Interviewer: A phenylalanine sits on a strand of our target, transcription initiation factor TFIIIB, with both chains of an antibody Fv gathered around it. Here are the sequences, each chain numbered sequentially.

Target: MKKSGKCPKCGSDNILFIPGKVGAYGAGNNIPIGLTTLSSILVERYVCCKCGFSEEWVDISDIEKLEKKYGK

Starting Fv: VH: QVQLVQSGGGVVQPRRSLRLSCAASGFTFSSYDMHWVRQAPGKGLEWVAVIEDDSGNKYYADSVKGRFTVSRDNSKNTLYLQMNSLRAEDTSVYYCARIVNSNVVKINSPDNDDTWGQGTLVTVSS VL: QPVLTQPPSASGSPGQRVTISCSGSSSYIGGGGVNWYQQLPGTAPKLLIYSNKFRASGVPDRFSGSKSGTSASLAISGLQSEDEAVYYCAARTDNPSETVVFGGGTKLTVL

Folding the sequences together gives this model.
């Protein structure tokens, strides 16, 4: 979805993009990595409007933070 | 051709009223929320108001709440801003705009762009 | 008090790359999709980038946007004299009294 602009399951190009967000009390699409919402990593979502298949993506520059918190 | 054409500005004394108009063409006006944004001379952009596509909800900046009223006539493809009790700090270029919703976007849509009017100067001076 | 903070000015020479930052006073206000605008003197703002990273129609690919955490950035590569303008970031908020918020603007000077 992200690179192709098409659904990998049904081939539709009717794709919604929803940027990552962290709101009050951790609302929105994010991964917490600390005690406050200020440290959360944003997660992007792509949604196929034809079949409902969706993907989530984390910025590659944030992967080190995720591994430091949860991957070791 | 997608276009917003503005009218109704001018010079006015404090505590008087003005009504701004914004005529839309080239898109389905009734399907979009519409915004007013202003810019004081030499200053940055300030959001003023929004009206939903069906006139269901209207929201205002605190600086204009209670004095300004946004409205629309979808049968005439026209957006309005009624400005009452004008103050010197209301002096600005006023823009009407259709602003892309950056929080949910169809990535393959040809309609992912803003439309802004040409701007209308309102000067409030004694 | 702008919710989105931009540097007041930036500069670069022709052909260089310049970046303009945009950060929120709170993560939930600056955490959604960010739009970037160019304003030439005496004209309405022109949308360059929407939803953090997508270019508006007709915008050259030397303009790019990105967002990491709650900080957004506009990058202009191959700087040209016509890029001299004021640049604004903008975001939607959950505050009904501030449905759209603009940054304070960054005046870009091409040397």
């Amino acid at each position: 979805m992200k690179k192709s602009g098409k659904c990998p399951k049904c081939g539709s190009d009717n794709i919604l993009f929803i940027p990552g967000k962290v709101g009050a009390y951790g609302a929105g699409n994010n991964i917490p990595i600390g005690l406050t919402t200020l440290s959360s990593i944003l997660v992007e979502r792509y949604v196929c409007c034809k079949c409902g298949f969706s993907e989530e993506w984390v910025d590659i520059s944030d992967i080190e933070k995720l591994e430091k918190k949860y991957g070791k | 051709q997608v276009q917003l054409v503005q009218s109704g500005g001018g010079v006015v004394q404090p505590r008087r009223s003005l009504r701004l108009s914004c005529a839309a063409s080239g898109f389905t006006f009734s399907s979009y929320d519409m915004h007013w944004v202003r810019q004081a001379p030499g200053k940055g952009l300030e959001w003023v108001a929004v009206i939903e596509d069906d006139s269901g909800n209207k929201y205002y900046a605190d600086s204009v709440k209670g004095r300004f009223t946004v409205s629309r006539d979808n049968s005439k493809n026209t957006l309005y801003l009624q400005m009452n009790s004008l103050r010197a700090e209301d002096t600005s270029v006023y823009y009407c705009a259709r602003i892309v919703n950056s929080n949910v976007v169809k990535i393959n849509s040809p309609d992912n762009d803003d439309t802004w009017g040409q701007g209308t100067l309102v000067t409030v001076s004694s | 008090q702008p919710v989105l903070t931009q540097p007041p000015s930036a500069s670069g020479s022709p052909g260089q790359r310049v970046t303009i930052s945009c950060s929120g006073s709170s993560s939930y206000i600056g955490g959604g999709g960010v739009n970037w605008y160019q304003q030439l003197p005496g004209t309405a703002p022109k949308l360059l980038i929407y939803s953090n990273k997508f270019r508006a129609s007709g915008v050259p690919d030397r303009f790019s946007g990105s967002k990491s955490g709650t900080s957004a950035s506009l990058a202009i590569s191959g700087l040209q004299s016509e890029d001299e303008a004021v640049y604004y970031c903008a975001a939607r908020t959950d505050n009904p009294s501030e449905t759209v918020v603009f940054g304070g603007g960054t005046k870009l000077t091409v040397l």

How does the binder meet that residue?

Designer: The structures are computed models, so every effect on binding is a prediction and not a measurement. The residue is target F17. Heavy CDR-H3 pairs backbone to backbone with its strand, while light CDR-L2 rests against its ring. Each candidate is compared with the reference, the best design so far.

Interviewer: What happens with heavy V104L/N108P and light S27G?

Designer: Heavy V104 packs on target L16, heavy N108 hydrogen-bonds to the backbone of target G5 and D13, and light S27 has no steady contact. The candidate is predicted to weaken binding, and no reliable pose emerges. Proline cannot donate hydrogen bonds, a plausible cause, though the mutations aren't separated.

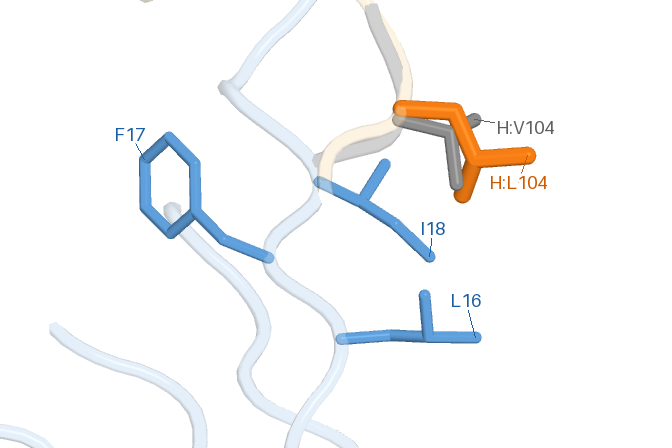
Heavy V104L near target L16, F17 and I18, with the old side chain gray, the new one orange and target residues blue. Only one of the repeated predictions is pictured each time, with dashes for its possible hydrogen bonds; the description keeps to bonds found in a majority of the models.

Interviewer: And light S27Y/G32Y/F54S?

Designer: Light S27 has no regular partner, G32 grazes target P19, G20 and K21, and F54 lies against target F17. This set is computed to be strongly unfavorable, with the pose unresolved. Losing the aromatic contact could matter, as could a bulky ring replacing glycine 32.

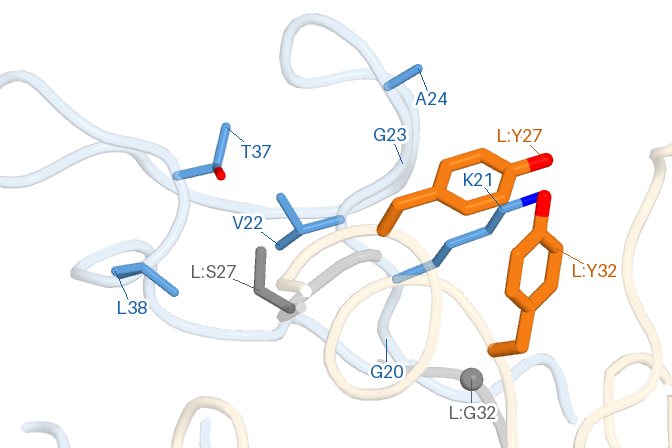
Light G32Y and S27Y near target G20 through A24, T37 and L38.

Interviewer: What about light K53Y alone?

Designer: That lysine forms a salt bridge with target E44, hydrogen-bonds to Y46 and packs on F17, but sits near the like-charged K2. Predicted binding hardly changes. Tyrosine packs on F17 and E44 and hydrogen-bonds to E44, so new contacts and relief from repulsion may offset the lost bonds.

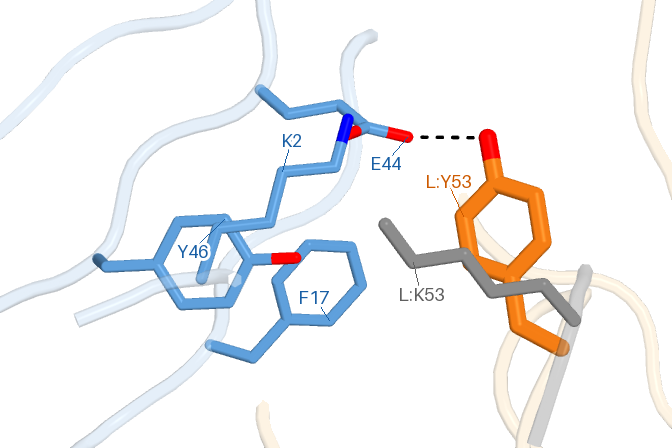
Light K53Y among target K2, F17, E44 and Y46.

Interviewer: How does light G31S fare?

Designer: The glycine only brushes target K21 and V22. The mutation is computed to be neutral. Serine brushes the same residues, suggesting room for a small side chain but little reward.

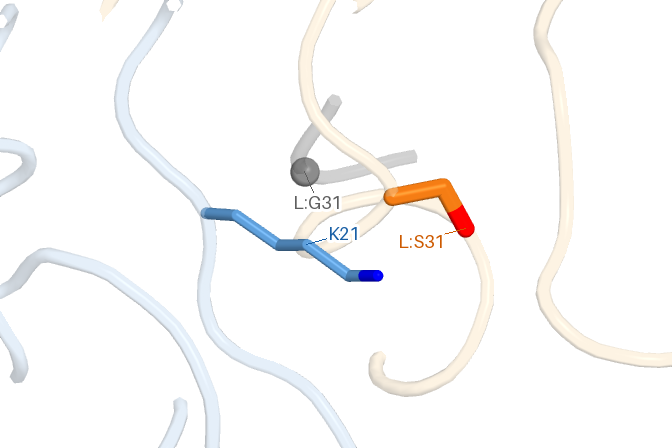
Light G31S beside target K21.

Interviewer: Take heavy D54E/D113S with light V34I.

Designer: None of these positions keeps contact with the target, and predicted binding stays about level. The replacements make no steady contact either. Heavy V104 picks up target I18 and heavy V105 packs on F17, without evident benefit.

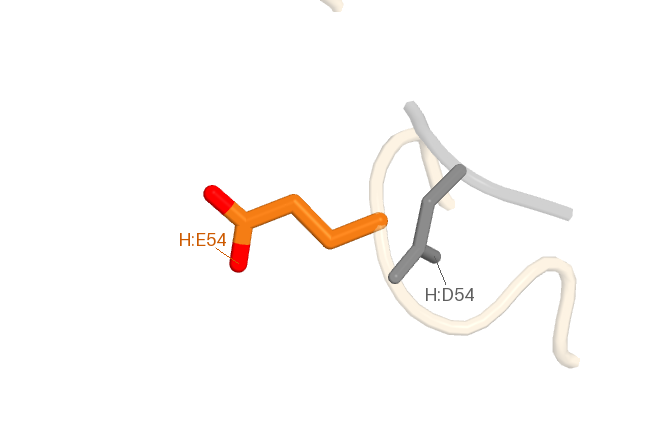
Heavy D54E, with no target residue near enough to draw.

Interviewer: What does light S27Y do by itself?

Designer: The serine has no lasting contact, and the mutation is computed to make little difference. Tyrosine finds no partner either. That points to light G32Y or F54S in the earlier triple, without distinguishing them.

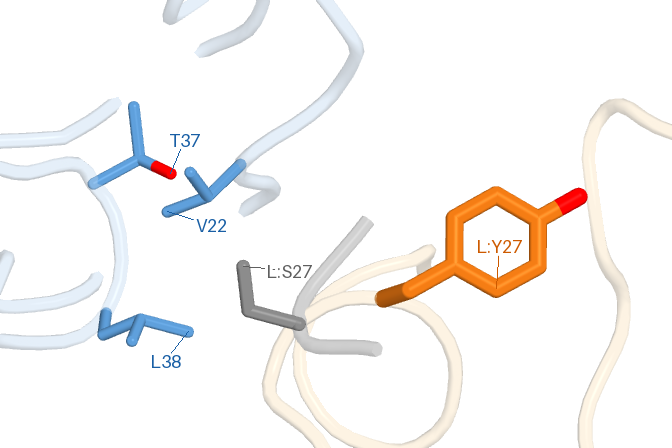
Light S27Y near target V22, T37 and L38.

Interviewer: And heavy I107F?

Designer: This isoleucine pairs its backbone with target I15 and packs against I15, F17 and Y46. Phenylalanine is predicted to weaken binding, leaving no dependable pose. Here a single mutation is responsible. Both residues are hydrophobic, so I infer that the large, flat ring fits this space poorly.

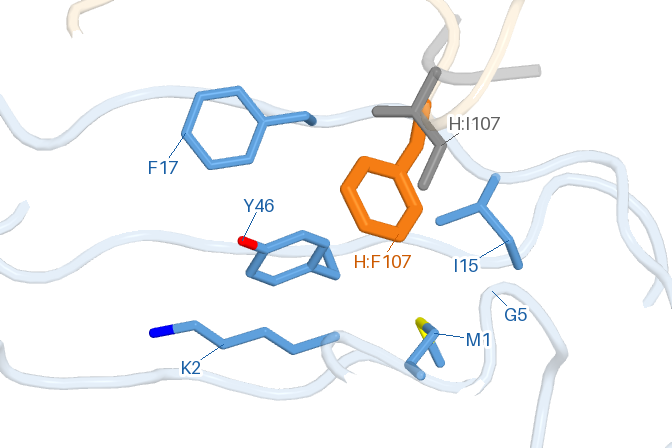
Heavy I107F among target M1, K2, G5, I15, F17 and Y46.

Interviewer: Consider heavy N103S with light S27I/G31T/G32Y.

Designer: Heavy N103 skims target F17 through P19, light G31 and G32 skim the loop from P19 to V22, and light S27 has no steady partner. The combination is computed to be unfavorable, and its pose is uncertain. Light G32Y appears in another setback, perhaps through crowding, but is never isolated.

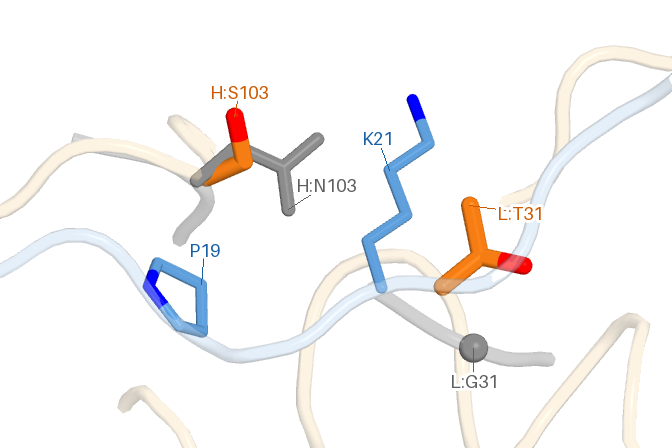
Heavy N103S and light G31T near target P19 and K21.

Interviewer: How about heavy S102F with light Y28R/G33D/S51T?

Designer: Heavy S102 and light G33 lightly touch target P19, light Y28 grazes V22, and light S51 packs on F17. Binding is predicted to weaken. Without a trustworthy pose, the contacts can't explain why.

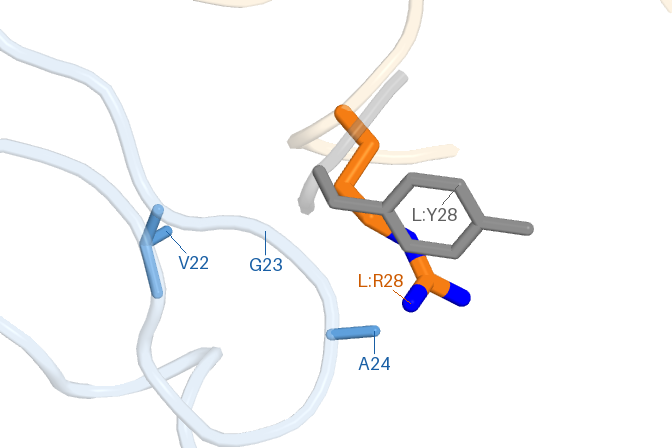
Light Y28R near target V22, G23 and A24.

Interviewer: What comes of heavy K106L?

Designer: The lysine rests on target L16. The swap leaves predicted binding essentially unchanged. Leucine keeps that contact, so the positive charge seems dispensable.

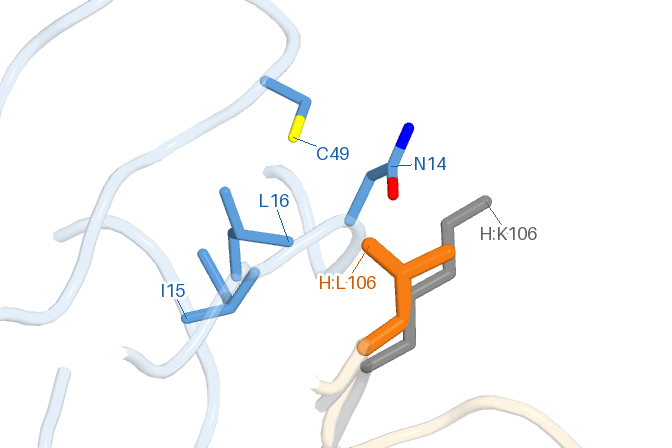
Heavy K106L beside target N14, I15, L16 and C49.

Interviewer: And heavy V105I with light Y28E/G31V/S51I?

Designer: Heavy V105 makes a backbone hydrogen bond with target F17, and light S51 packs on that residue. Light Y28 grazes V22, and light G31 grazes K21 and V22. This candidate is computed to be unfavorable, with no convincing pose. Branched side chains might crowd F17 or the following loop, but no single culprit is established.

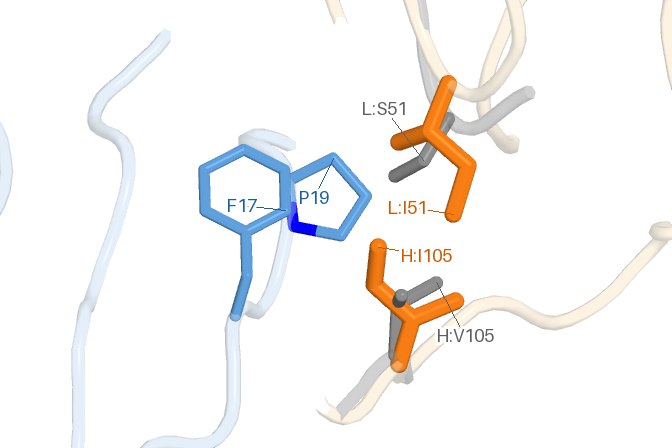
Heavy V105I and light S51I near target F17 and P19.

Interviewer: What about heavy V104E/K106M/N108I with light D94Y?

Designer: Heavy V104 and K106 pack on target L16, heavy N108 bonds to the G5 and D13 backbone, and light D94 forms a salt bridge with K21. Together these mutations are predicted to weaken binding greatly, and the pose is unsettled. They put a charge beside a leucine and remove two polar side chains that had partners, and any of that could contribute.

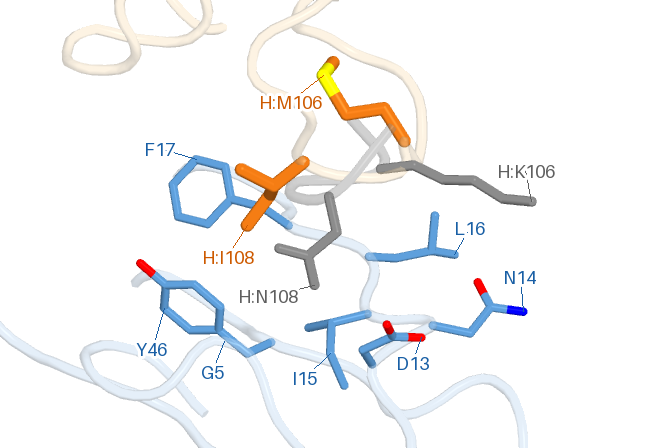
Heavy N108I and K106M, laid onto the earlier design's pose, near target G5, D13 through F17 and Y46.

Interviewer: What does light G30R do?

Designer: This CDR-L1 glycine has no steady target contact. Arginine is predicted to strengthen binding, and the candidate becomes the reference. Its backbone pairs with target V22, it packs on V22 and L42, and it hydrogen-bonds to the backbone of T37 and S40. Light K67 loses its contact with L42. Arginine's long reach and hydrogen-bond donors probably suit the backbone carbonyls around this short helix.

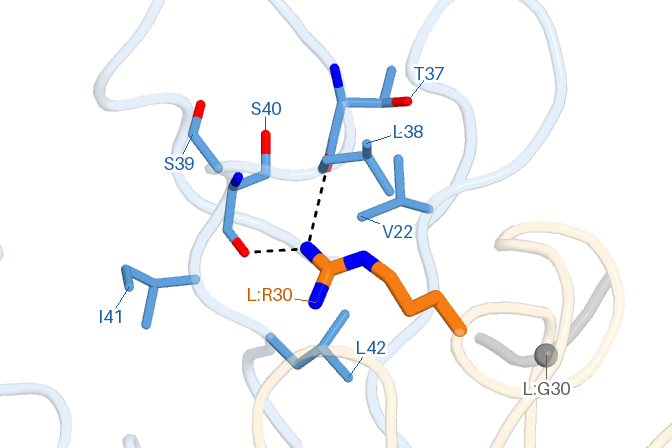
Light G30R against target V22 and T37 through L42.

Interviewer: On that reference, what about heavy F29L/V105F/K106N?

Designer: Heavy F29 has no steady contact. V105 now both packs on and pairs with target F17, while K106 packs on L16 and hydrogen-bonds to N14. The trio is computed to be favorable and is carried forward. F105 keeps both F17 interactions, N106 keeps only the N14 bond, and L29 stays out of contact. Heavy I107 gains target G5, while light S51 and K53 leave F17, and K53 loses its Y46 bond. Aromatic packing on F17 may help, but credit belongs to the set.

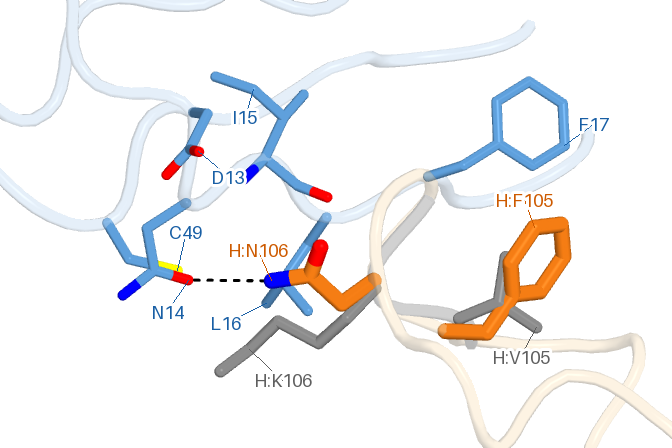
Heavy K106N and V105F along target D13 through F17, with C49 nearby.

Interviewer: How about heavy N103D with light G33A/T93R/N95G?

Designer: Heavy N103 skims target F17 through P19, light G33 grazes P19, and light T93 and N95 have no regular partners. Binding is predicted to strengthen, making this the reference. Heavy D103 forms a salt bridge with target K21, light A33 brushes P19 and K21, and the other two remain out of contact. Light R30 adds packing on L38, light G31 pairs with the V22 backbone, and light D94 packs on G23. The charge pairing is a plausible contributor, though it isn't tested alone.

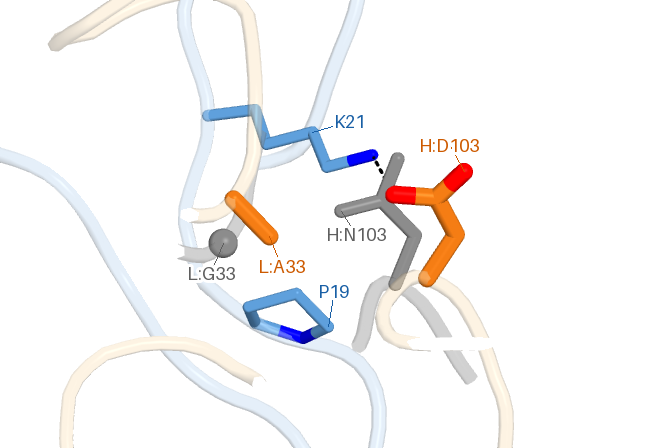
Heavy N103D and light G33A near target P19 and K21.

Interviewer: And heavy D33S?

Designer: This CDR-H1 aspartate has no steady contact, and the mutation is computed to be roughly neutral. Serine makes none either. Elsewhere, light R30 and G31 lose their hold on target V22, while G31 bonds to K21 and light K53 and F54 engage Y46. Those shifts may cancel, and the reference stays.

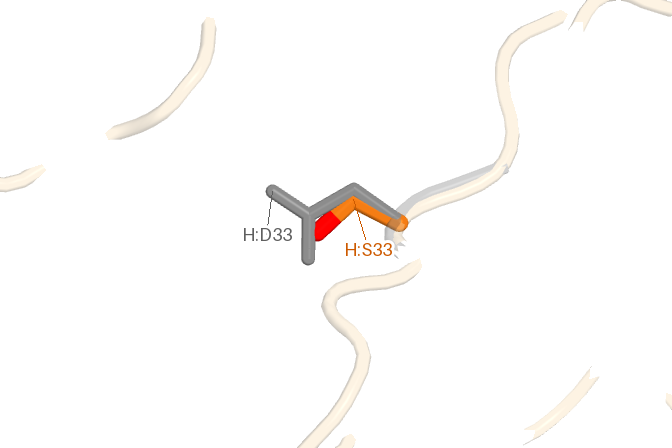
Heavy D33S, with the old binder laid onto the new pose and no target residue near enough to draw.

Interviewer: What about heavy E52Q?

Designer: This CDR-H2 glutamate has no lasting partner on the target. Predicted binding is about the same. Glutamine is equally unengaged, so the charge probably matters little here.

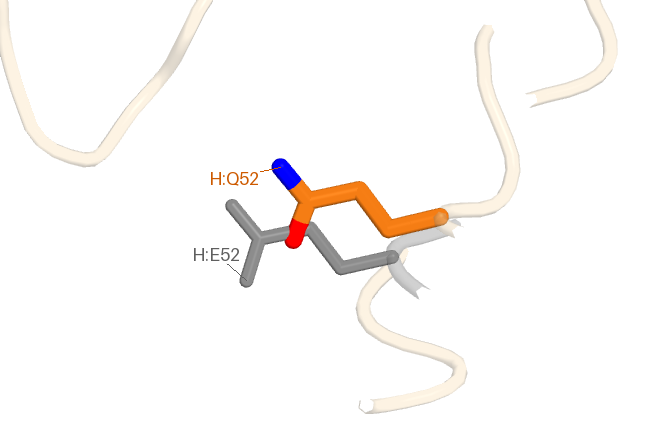
Heavy E52Q, with no target residue close enough to show.

Interviewer: And heavy F105M/I107F with light S26M/K53Y?

Designer: Heavy F105 holds target F17, and heavy I107 contacts G5, I15, F17 and Y46. Light S26 grazes V22, T37 and L38, and light K53 bridges to E44 near K2. The candidate is computed to be strongly unfavorable, with no credible pose. I107F is the leading suspect, since alone it is unfavorable on the starting design, where K53Y is neutral. Losing the ring at 105 may add to the cost.

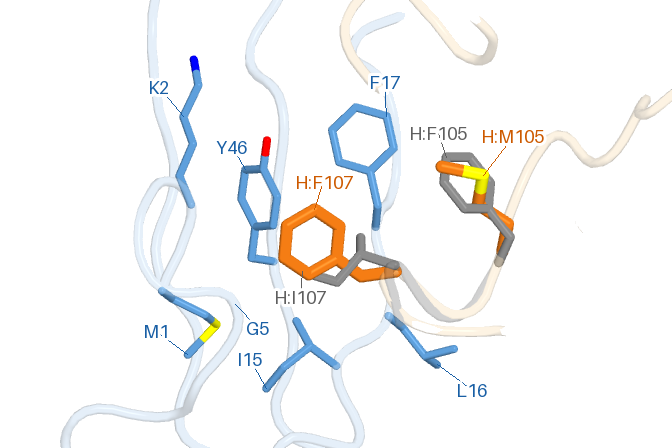
Heavy I107F and F105M near target M1, K2, G5, I15 through F17 and Y46.

Interviewer: Which design comes out best overall?

Designer: The one carrying heavy F29L/N103D/V105F/K106N and light G30R/G33A/T93R/N95G. It is predicted to bind far more strongly than the start, though its modeled interface is only moderately confident.

Its sequence: VH: QVQLVQSGGGVVQPRRSLRLSCAASGFTLSSYDMHWVRQAPGKGLEWVAVIEDDSGNKYYADSVKGRFTVSRDNSKNTLYLQMNSLRAEDTSVYYCARIVNSDVFNINSPDNDDTWGQGTLVTVSS VL: QPVLTQPPSASGSPGQRVTISCSGSSSYIRGGAVNWYQQLPGTAPKLLIYSNKFRASGVPDRFSGSKSGTSASLAISGLQSEDEAVYYCAARRDGPSETVVFGGGTKLTVL

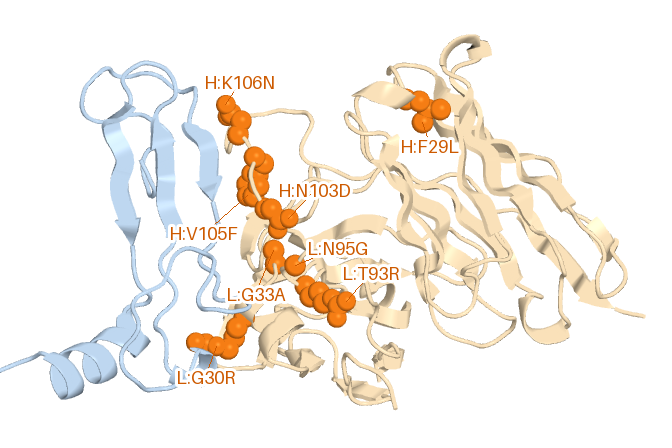
The whole final complex, with the target pale blue, the binder pale orange and side chains that differ from the start as orange spheres.

Interviewer: So what does this target want from a binder?

Designer: The predictions favor a CDR-H3 that pairs with the target's strand through the backbone of heavy 105 and 107. They favor isoleucine at heavy 107, against target I15, F17 and Y46, and arginine at light 30, reaching V22 and the backbone around T37 to S40. Those two preferences rest on single mutations.

With less certainty, they favor aromatic rings at heavy 105 and light 54 around F17, an acid at heavy 103 facing K21, valine at heavy 104 against L16 and I18, and asparagine at heavy 108 for the G5 and D13 backbone. Heavy 106 accepts lysine, leucine or asparagine, and light 53 can meet E44 with lysine or, in the starting design, tyrosine.

They argue against phenylalanine at heavy 107. Tyrosine at light 32 and replacing the contacting side chains at heavy 104, heavy 108 or light 54 also look risky, although that evidence comes only from combined mutations.